# Reading the interface of a DUF4258 minibinder

A tyrosine sits on an edge strand of the target, a DUF4258 domain-containing protein from Nostocales. The starting design, a 75-residue minibinder, pairs its first strand with that edge and lays its helix against the tyrosine.

Target sequence: MFYRRIAQKDVKTVISYGEVIEENPDDTPYPSYLILDFIEGKPIHVVFSYDEATDIGYVVTAYIPDTNIWLDGFTARRQR

Starting binder: MKLKYLIFIEPDGEDDDYFYYNLYFEDEDGNKSVRRIKIPKPKSKDPEELRKLLEKLLEIAKKEFEKYLKELENQ

Backbone model:
């Protein structure tokens, strides 16, 4: 069984133009960010770690957010 | 934020002992390369062990990228 991939081109678009919806400045080894954008109407979340000392960005994961977890707009999780 | 380099980390399977990943490198000029690596599986799925796995993954990714850049200088 193959899982879905999000094209690297689309991931770059999200990183460049998306909205940072969560910041974790204390994450180790580097600060991390959850970034949202919509590509062809589909929401995409990118988890991104950034080492400012070297200007290296690490795309840790990218996924289509689950509507069972996220509210419409995909910036906030559903309440329990 | 301003990026000079971008590394994509994609899972590429596992065996009994290791997780495997493809590291896709991209520099500011758009040059691209790929490296496949393996990392020993953690002893447990404790949050601390998973955090150590991520730290090791990013450490290896950085080292492999630095080796790639040095190889380009020597061509």

All structures and binding effects here are computed, and none has been tested experimentally. Each trial alters the working design, the best binder so far. Target residues are marked as such; all others are the binder's.

## 1. Positions 7, 8 and 65

Strand residue Ile7 packs against target Ile56 and Tyr58, Phe8 against target Gln8, Val11, Lys12 and Val59, and helical Phe65 against target Ile56. Would p.Ile7Thr + p.Phe8Ser + p.Phe65Leu impair recognition?

Yes, severely, by prediction, and no reliable complex emerges. Smaller, polar strand residues probably sacrifice hydrophobic packing, though the substitutions cannot be judged separately.

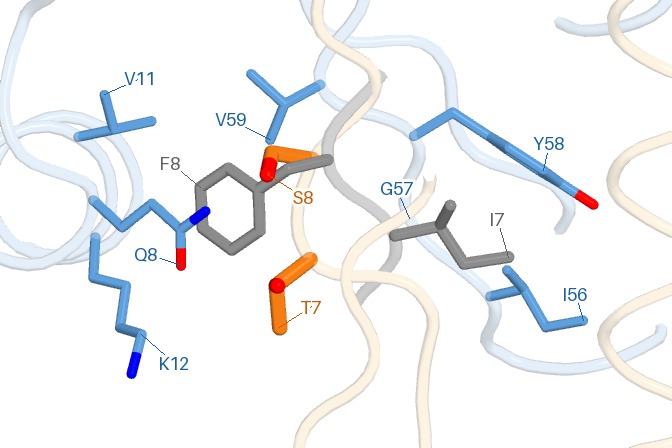
Substitutions p.Ile7Thr and p.Phe8Ser, overlaid on the earlier pose near target Val11, Ile56, Tyr58 and Val59, with old side chains gray, new ones orange and the target blue. In every panel, a dashed line is a polar contact in that particular model; the text follows the consensus of the predictions, so the two can differ.

## 2. Position 28

Glu28, in a loop, has no steady target contact. Does p.Glu28Lys leave binding unchanged?

No, predicted binding goes up, and this becomes the working design. The lysine makes no steady contact either, so contacts do not explain the gain.

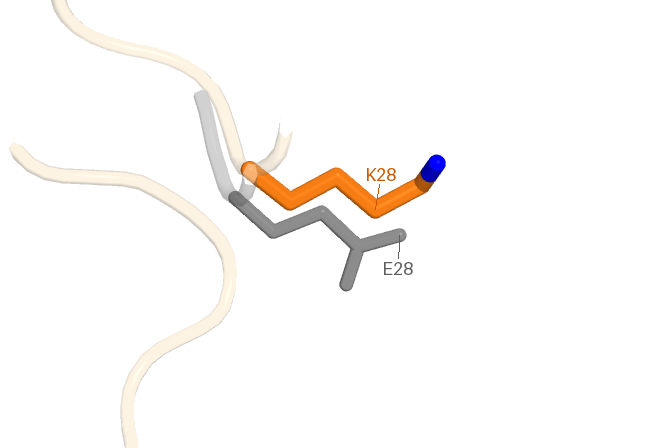
Substitution p.Glu28Lys, with no target residue near enough to draw.

## 3. Position 62

Helical Lys62 forms a salt bridge with target Asp51. Does p.Lys62Glu reduce affinity?

Yes, modeled affinity decreases. The glutamate hydrogen-bonds to target Tyr30 but brings negative charge close to target Asp51, and repulsion is the likely cost.

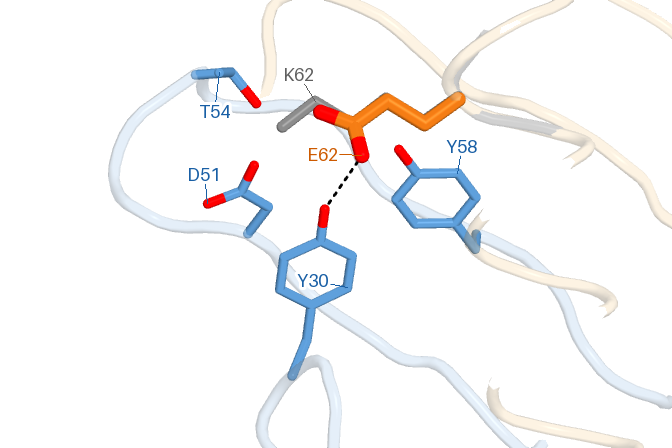
Substitution p.Lys62Glu beside target Tyr30, Asp51 and Tyr58.

## 4. Positions 51 and 61

On the helix, Arg51 hydrogen-bonds to target Thr28, and Ala61 rests against target Tyr58. What does p.Arg51Glu + p.Ala61Arg do to the interaction?

It loosens it greatly in the model. Glu51 has no steady contact. Arg61 still meets the tyrosine, but Ile9 loses its backbone bond to target Val59, suggesting that added bulk may disturb the fit.

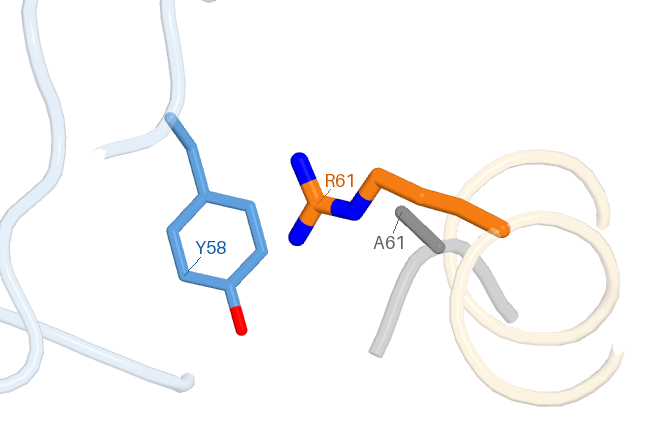
Substitution p.Ala61Arg beside target Tyr58.

## 5. Positions 5 and 51

Strand residue Tyr5 packs on target Ile56 and makes backbone bonds to target Asp55 and Gly57, while Arg51 bonds to target Thr28. Before ordering p.Tyr5Phe + p.Arg51Lys, should you expect it to hurt binding?

Yes, predicted binding suffers. Phe5 keeps the tyrosine's contacts, whereas Lys51 only grazes target Thr28. The lost hydrogen bond is a plausible cause, although the missing tyrosine hydroxyl could also matter.

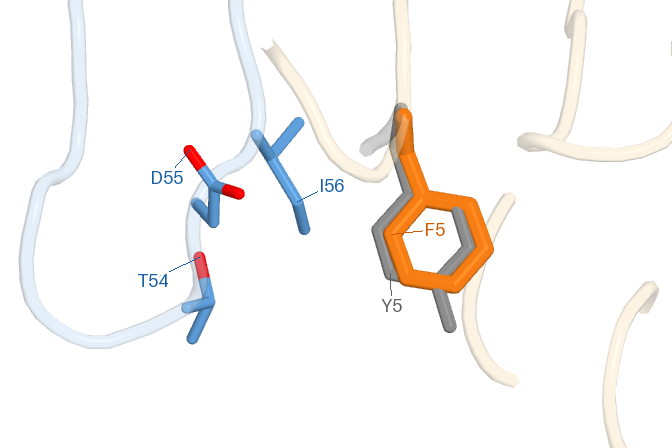
Substitution p.Tyr5Phe beside target Thr54, Asp55 and Ile56.

## 6. Positions 62 and 65

Lys62 pairs with target Asp51, and Phe65 covers target Ile56. What is your verdict on p.Lys62Arg + p.Phe65Gln?

The model finds it detrimental. Arg62 keeps the charge but not the salt bridge, merely brushing target Tyr30 and Tyr58. Gln65 loses steady contact, probably because a polar amide is a poor partner for isoleucine.

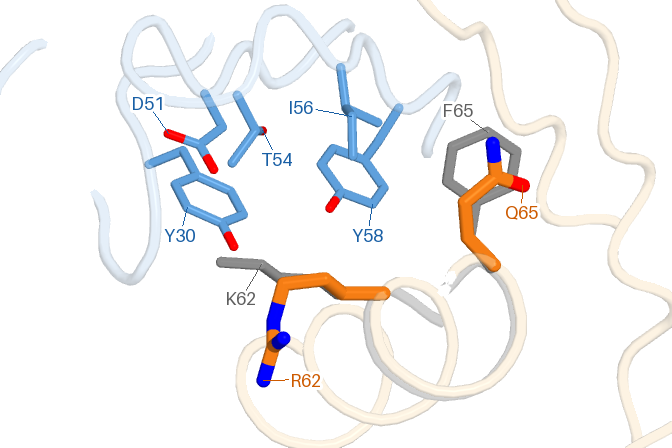
Substitutions p.Lys62Arg and p.Phe65Gln near target Tyr30, Asp51, Ile56 and Tyr58.

## 7. Positions 6 and 61

Strand residue Leu6 nestles against target Lys12, Phe48 and Gly57, and Ala61 against target Tyr58. Is it true that p.Leu6Arg + p.Ala61Leu would impair recognition?

It is: predicted recognition falls sharply, with no dependable placement of the binder. Arginine would bring positive charge into a largely nonpolar patch beside a lysine, and Leu61 may crowd the tyrosine.

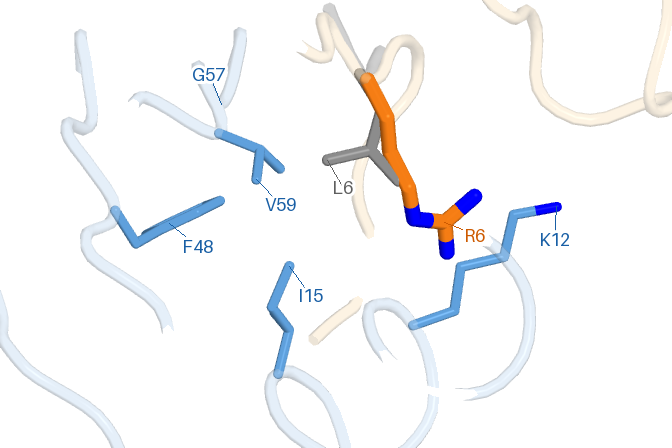
Substitution p.Leu6Arg near target Lys12, Ile15, Phe48 and Val59.

## 8. Position 61

Ala61 touches target Tyr58 with just a methyl group. Does p.Ala61Phe leave binding unchanged?

No, computed binding goes far down. The ring reaches the tyrosine, but Leu58 loses its packing there and Lys62 loses its salt bridge. Together with the arginine and leucine variants, this suggests that position 61 has little room.

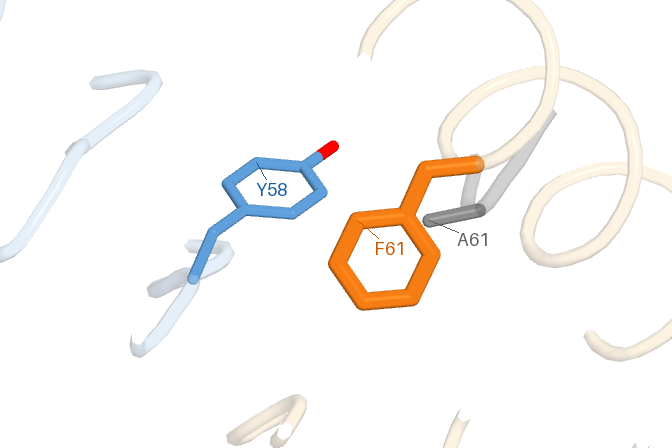
Substitution p.Ala61Phe beside target Tyr58.

## 9. Position 9

Strand residue Ile9 packs on target Tyr58 and makes a backbone bond to target Val59. Does p.Ile9Ala reduce affinity?

Yes, predicted affinity decreases. The backbone bond survives but the packing goes, so the branched side chain appears to add something beyond strand pairing.

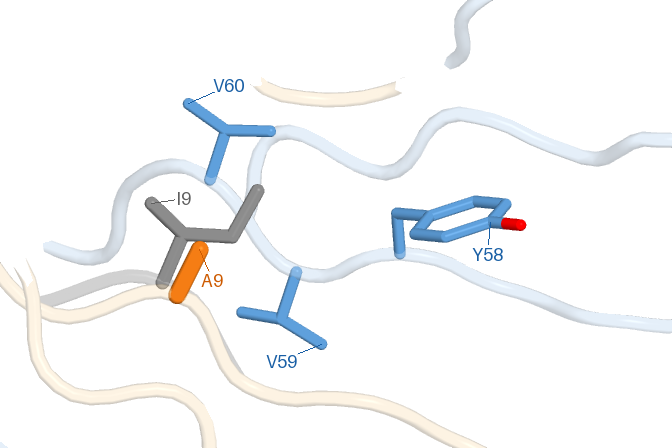
Substitution p.Ile9Ala beside target Tyr58, Val59 and Val60.

## 10. Positions 6, 8 and 62

Leu6 and Phe8 lie between the target's helix and sheet, both touching target Lys12, while Lys62 pairs with target Asp51. What does p.Leu6Ala + p.Phe8Leu + p.Lys62Leu do to the interaction?

It is predicted to loosen it drastically, leaving no trustworthy complex. Shrinking two neighboring side chains may underfill the groove, and leucine cannot form the salt bridge. Their shares are unresolved.

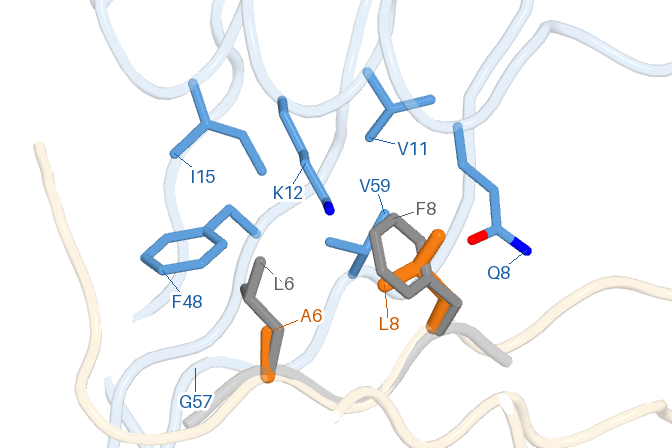
Substitutions p.Leu6Ala and p.Phe8Leu near target Val11, Lys12, Phe48 and Val59.

## 11. Position 5

Tyr5 lies on target Ile56, with backbone bonds to target Asp55 and Gly57. If you order p.Tyr5Leu, will binding suffer?

By prediction, yes. Leucine keeps the packing and the bond to target Gly57 but drops the one to target Asp55. Tyrosine may seat this end of the strand better.

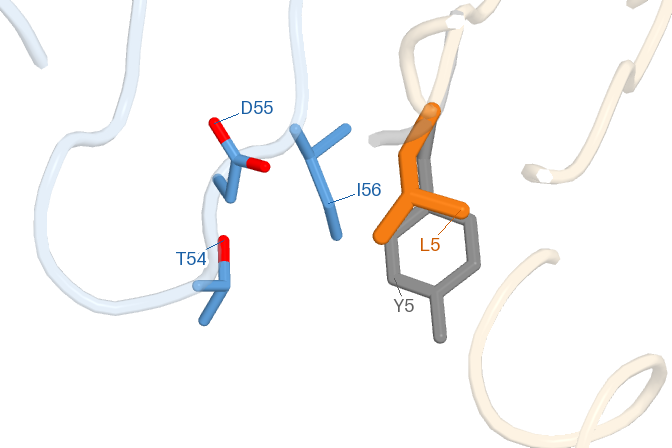
Substitution p.Tyr5Leu beside target Thr54, Asp55 and Ile56.

## 12. Positions 26, 51 and 65

Glu26, on the second strand, forms a salt bridge with target Lys12. Arg51 bonds to target Thr28, and Phe65 packs on target Ile56. How would you judge p.Glu26Ala + p.Arg51Tyr + p.Phe65Tyr?

It is strongly detrimental in the model. Tyr65 keeps its packing, but Ala26 hardly reaches the target and Tyr51 has no steady contact. Glu10 also loses its salt bridge to target Arg5. The combined loss of polar links probably explains the drop.

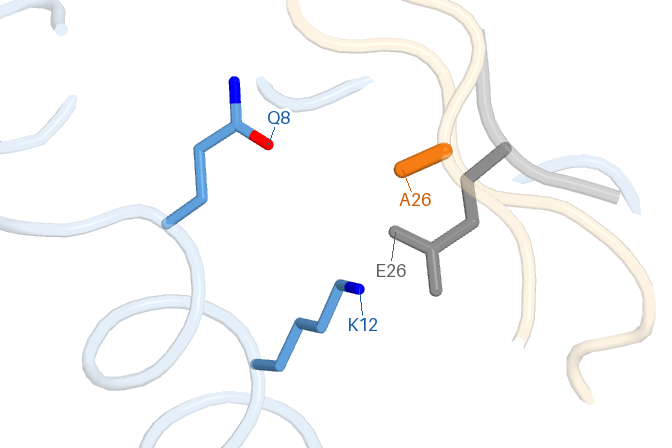
Substitution p.Glu26Ala near target Gln8 and Lys12.

## 13. Positions 9 and 32

Ile9 contacts target Tyr58 and Val59, while Lys32, on the third strand, sits near the like charge of target Lys12. Would p.Ile9Ser + p.Lys32Arg impair recognition?

Yes, predicted recognition is heavily impaired. Arg32 bonds to target Gln8 but remains near that positive charge. Ser9 loses both packing and backbone pairing, again suggesting that a small residue serves poorly here.

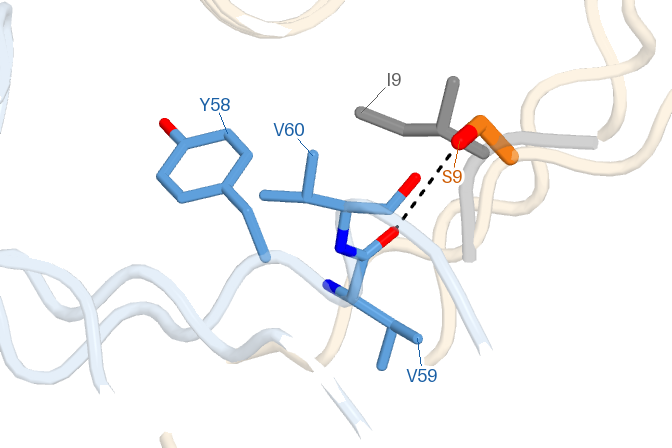
Substitution p.Ile9Ser beside target Tyr58, Val59 and Val60.

## 14. Positions 3 and 11

Leu3, in the opening loop, packs on target Phe48 and Tyr50. Pro11, on the first strand, has no steady target contact. Does p.Leu3Phe + p.Pro11Leu leave binding unchanged?

No, modeled binding goes up, and both substitutions enter the working design. Phe3 keeps both aromatic partners and also reaches target Ile15, to which Met1 gains a backbone bond. The ring may fill this patch better, though Leu11, still out of contact, could help by steadying the strand.

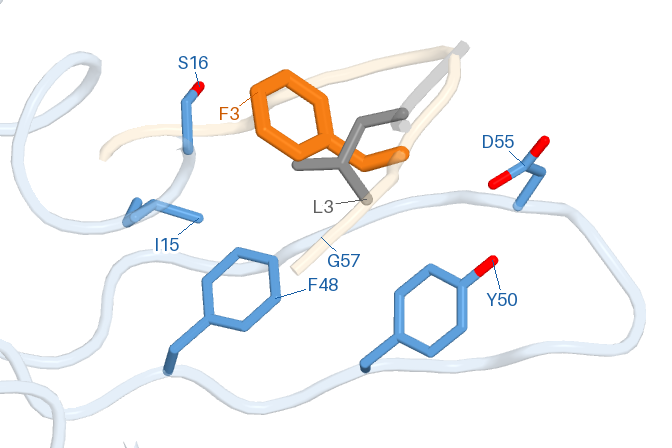
Substitution p.Leu3Phe near target Ile15, Phe48 and Tyr50.

## 15. Positions 32, 62 and 65

Lys32 now has no steady contact, Lys62 pairs with target Asp51, and Phe65 packs on target Ile56. Does p.Lys32Gln + p.Lys62Gly + p.Phe65Leu reduce affinity?

No, predicted affinity increases, and all three are carried forward. Gln32 hydrogen-bonds to target Gln8 without bringing a charge, Leu65 preserves the packing, and Gly62 only skims target Tyr58. No single substitution can take the credit, but the salt bridge appears dispensable in this combination.

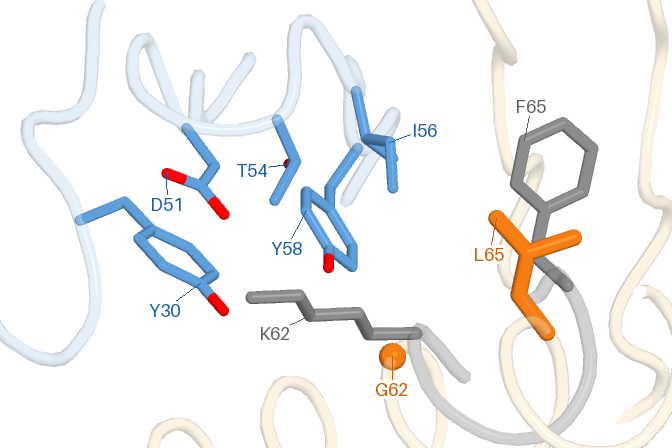
Substitutions p.Lys62Gly and p.Phe65Leu near target Asp51, Ile56 and Tyr58.

## 16. Positions 8 and 10

Phe8 touches target Gln8, Val11, Lys12 and Val59, and strand residue Glu10 forms a salt bridge with target Arg5. What does p.Phe8Leu + p.Glu10Tyr do to the interaction?

Nothing notable: the modeled interaction holds, and the working design stays as it is. Leu8 retains only target Gln8 and Val59. Tyr10 gives up the salt bridge but packs on target Gln8 and bonds to the backbone of target Ile6 and Gln8, perhaps offsetting the losses.

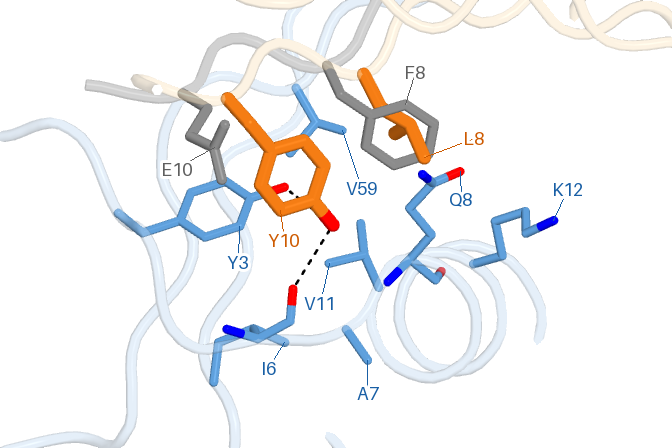
Substitutions p.Phe8Leu and p.Glu10Tyr near target Ile6, Gln8, Val11 and Val59.

## 17. Positions 3, 4 and 6

Phe3 covers target Ile15, Phe48 and Tyr50, loop residue Lys4 bonds through its backbone to target Asp55, and Leu6 packs on target Lys12, Phe48, Gly57 and Val59. Before ordering p.Phe3Met + p.Lys4Thr + p.Leu6Asn, should you expect it to hurt binding?

Yes, computed binding suffers. Thr4 adds a hydrogen bond to target Asp55, but Met3 misses target Ile15 and Asn6 scarcely meets the target. Lost hydrophobic packing probably outweighs the extra bond.

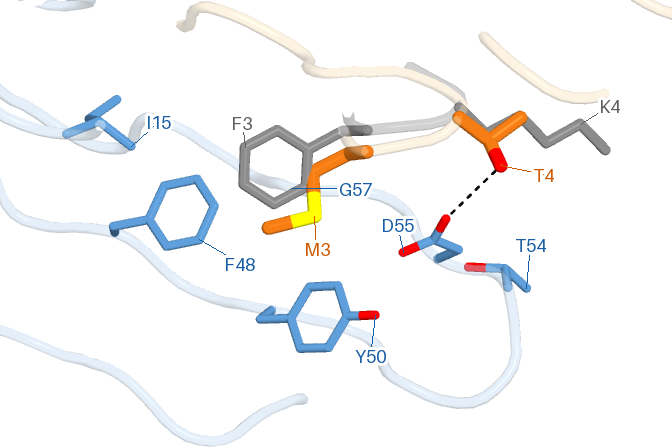
Substitutions p.Phe3Met and p.Lys4Thr near target Ile15, Phe48, Tyr50 and Asp55.

## 18. Positions 4 and 32

Lys4 packs and bonds against target Asp55, and Gln32 bonds to target Gln8. What is your verdict on p.Lys4Gln + p.Gln32Tyr?

The prediction is detrimental. Gln4 preserves the contacts, but Tyr32 only grazes target Gln8. The lost hydrogen bond may be responsible, as may the removal of positive charge near target Asp55.

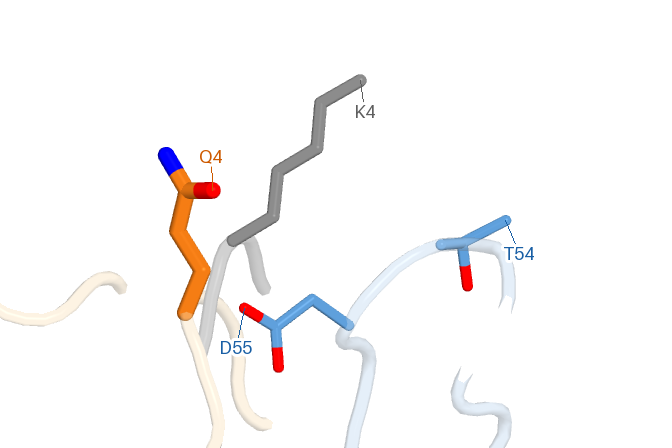
Substitution p.Lys4Gln beside target Thr54 and Asp55.

## What the target wants

The best design comes from trial 15 and carries p.Leu3Phe + p.Pro11Leu + p.Glu28Lys + p.Lys32Gln + p.Lys62Gly + p.Phe65Leu. Its interface is confidently modeled, and it is predicted to bind far better than the start.

Final binder: MKFKYLIFIELDGEDDDYFYYNLYFEDKDGNQSVRRIKIPKPKSKDPEELRKLLEKLLEIAGKELEKYLKELENQ

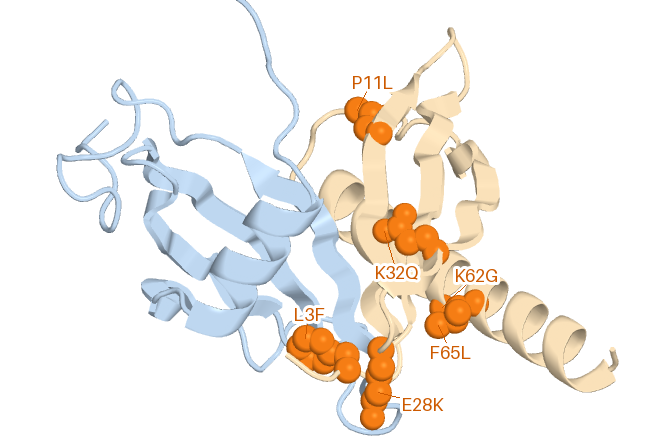
The final complex, with the target pale blue, the binder pale orange and side chains that differ from the start as orange spheres.

The predictions favor backbone pairing from binder positions 4, 5, 7 and 9 to target Asp55, Gly57 and Val59, supported by Tyr5 and substantial hydrophobic side chains. Phe3, Leu6 and Phe8 cover the groove lined by target Val11, Ile15, Phe48 and Val59, although Leu8 is tolerated alongside Tyr10. Ile7 and Leu65 cover target Ile56, while Leu58 and a small Ala61 meet target Tyr58.

Around the rim, the favored design places acids at 10, 12 and 26 opposite target Arg5 and Lys12, a neutral amide at 32 opposite target Gln8, and Glu55 against target Thr28. Lys28 is favored for reasons the contacts leave open.

Single substitutions argue against bulk at 61, negative charge at 62, alanine at 9 and leucine at 5. Less certainly, the combined trials argue against polar residues at 6 through 9, shrinking Leu6, and replacing Glu26 or Arg51.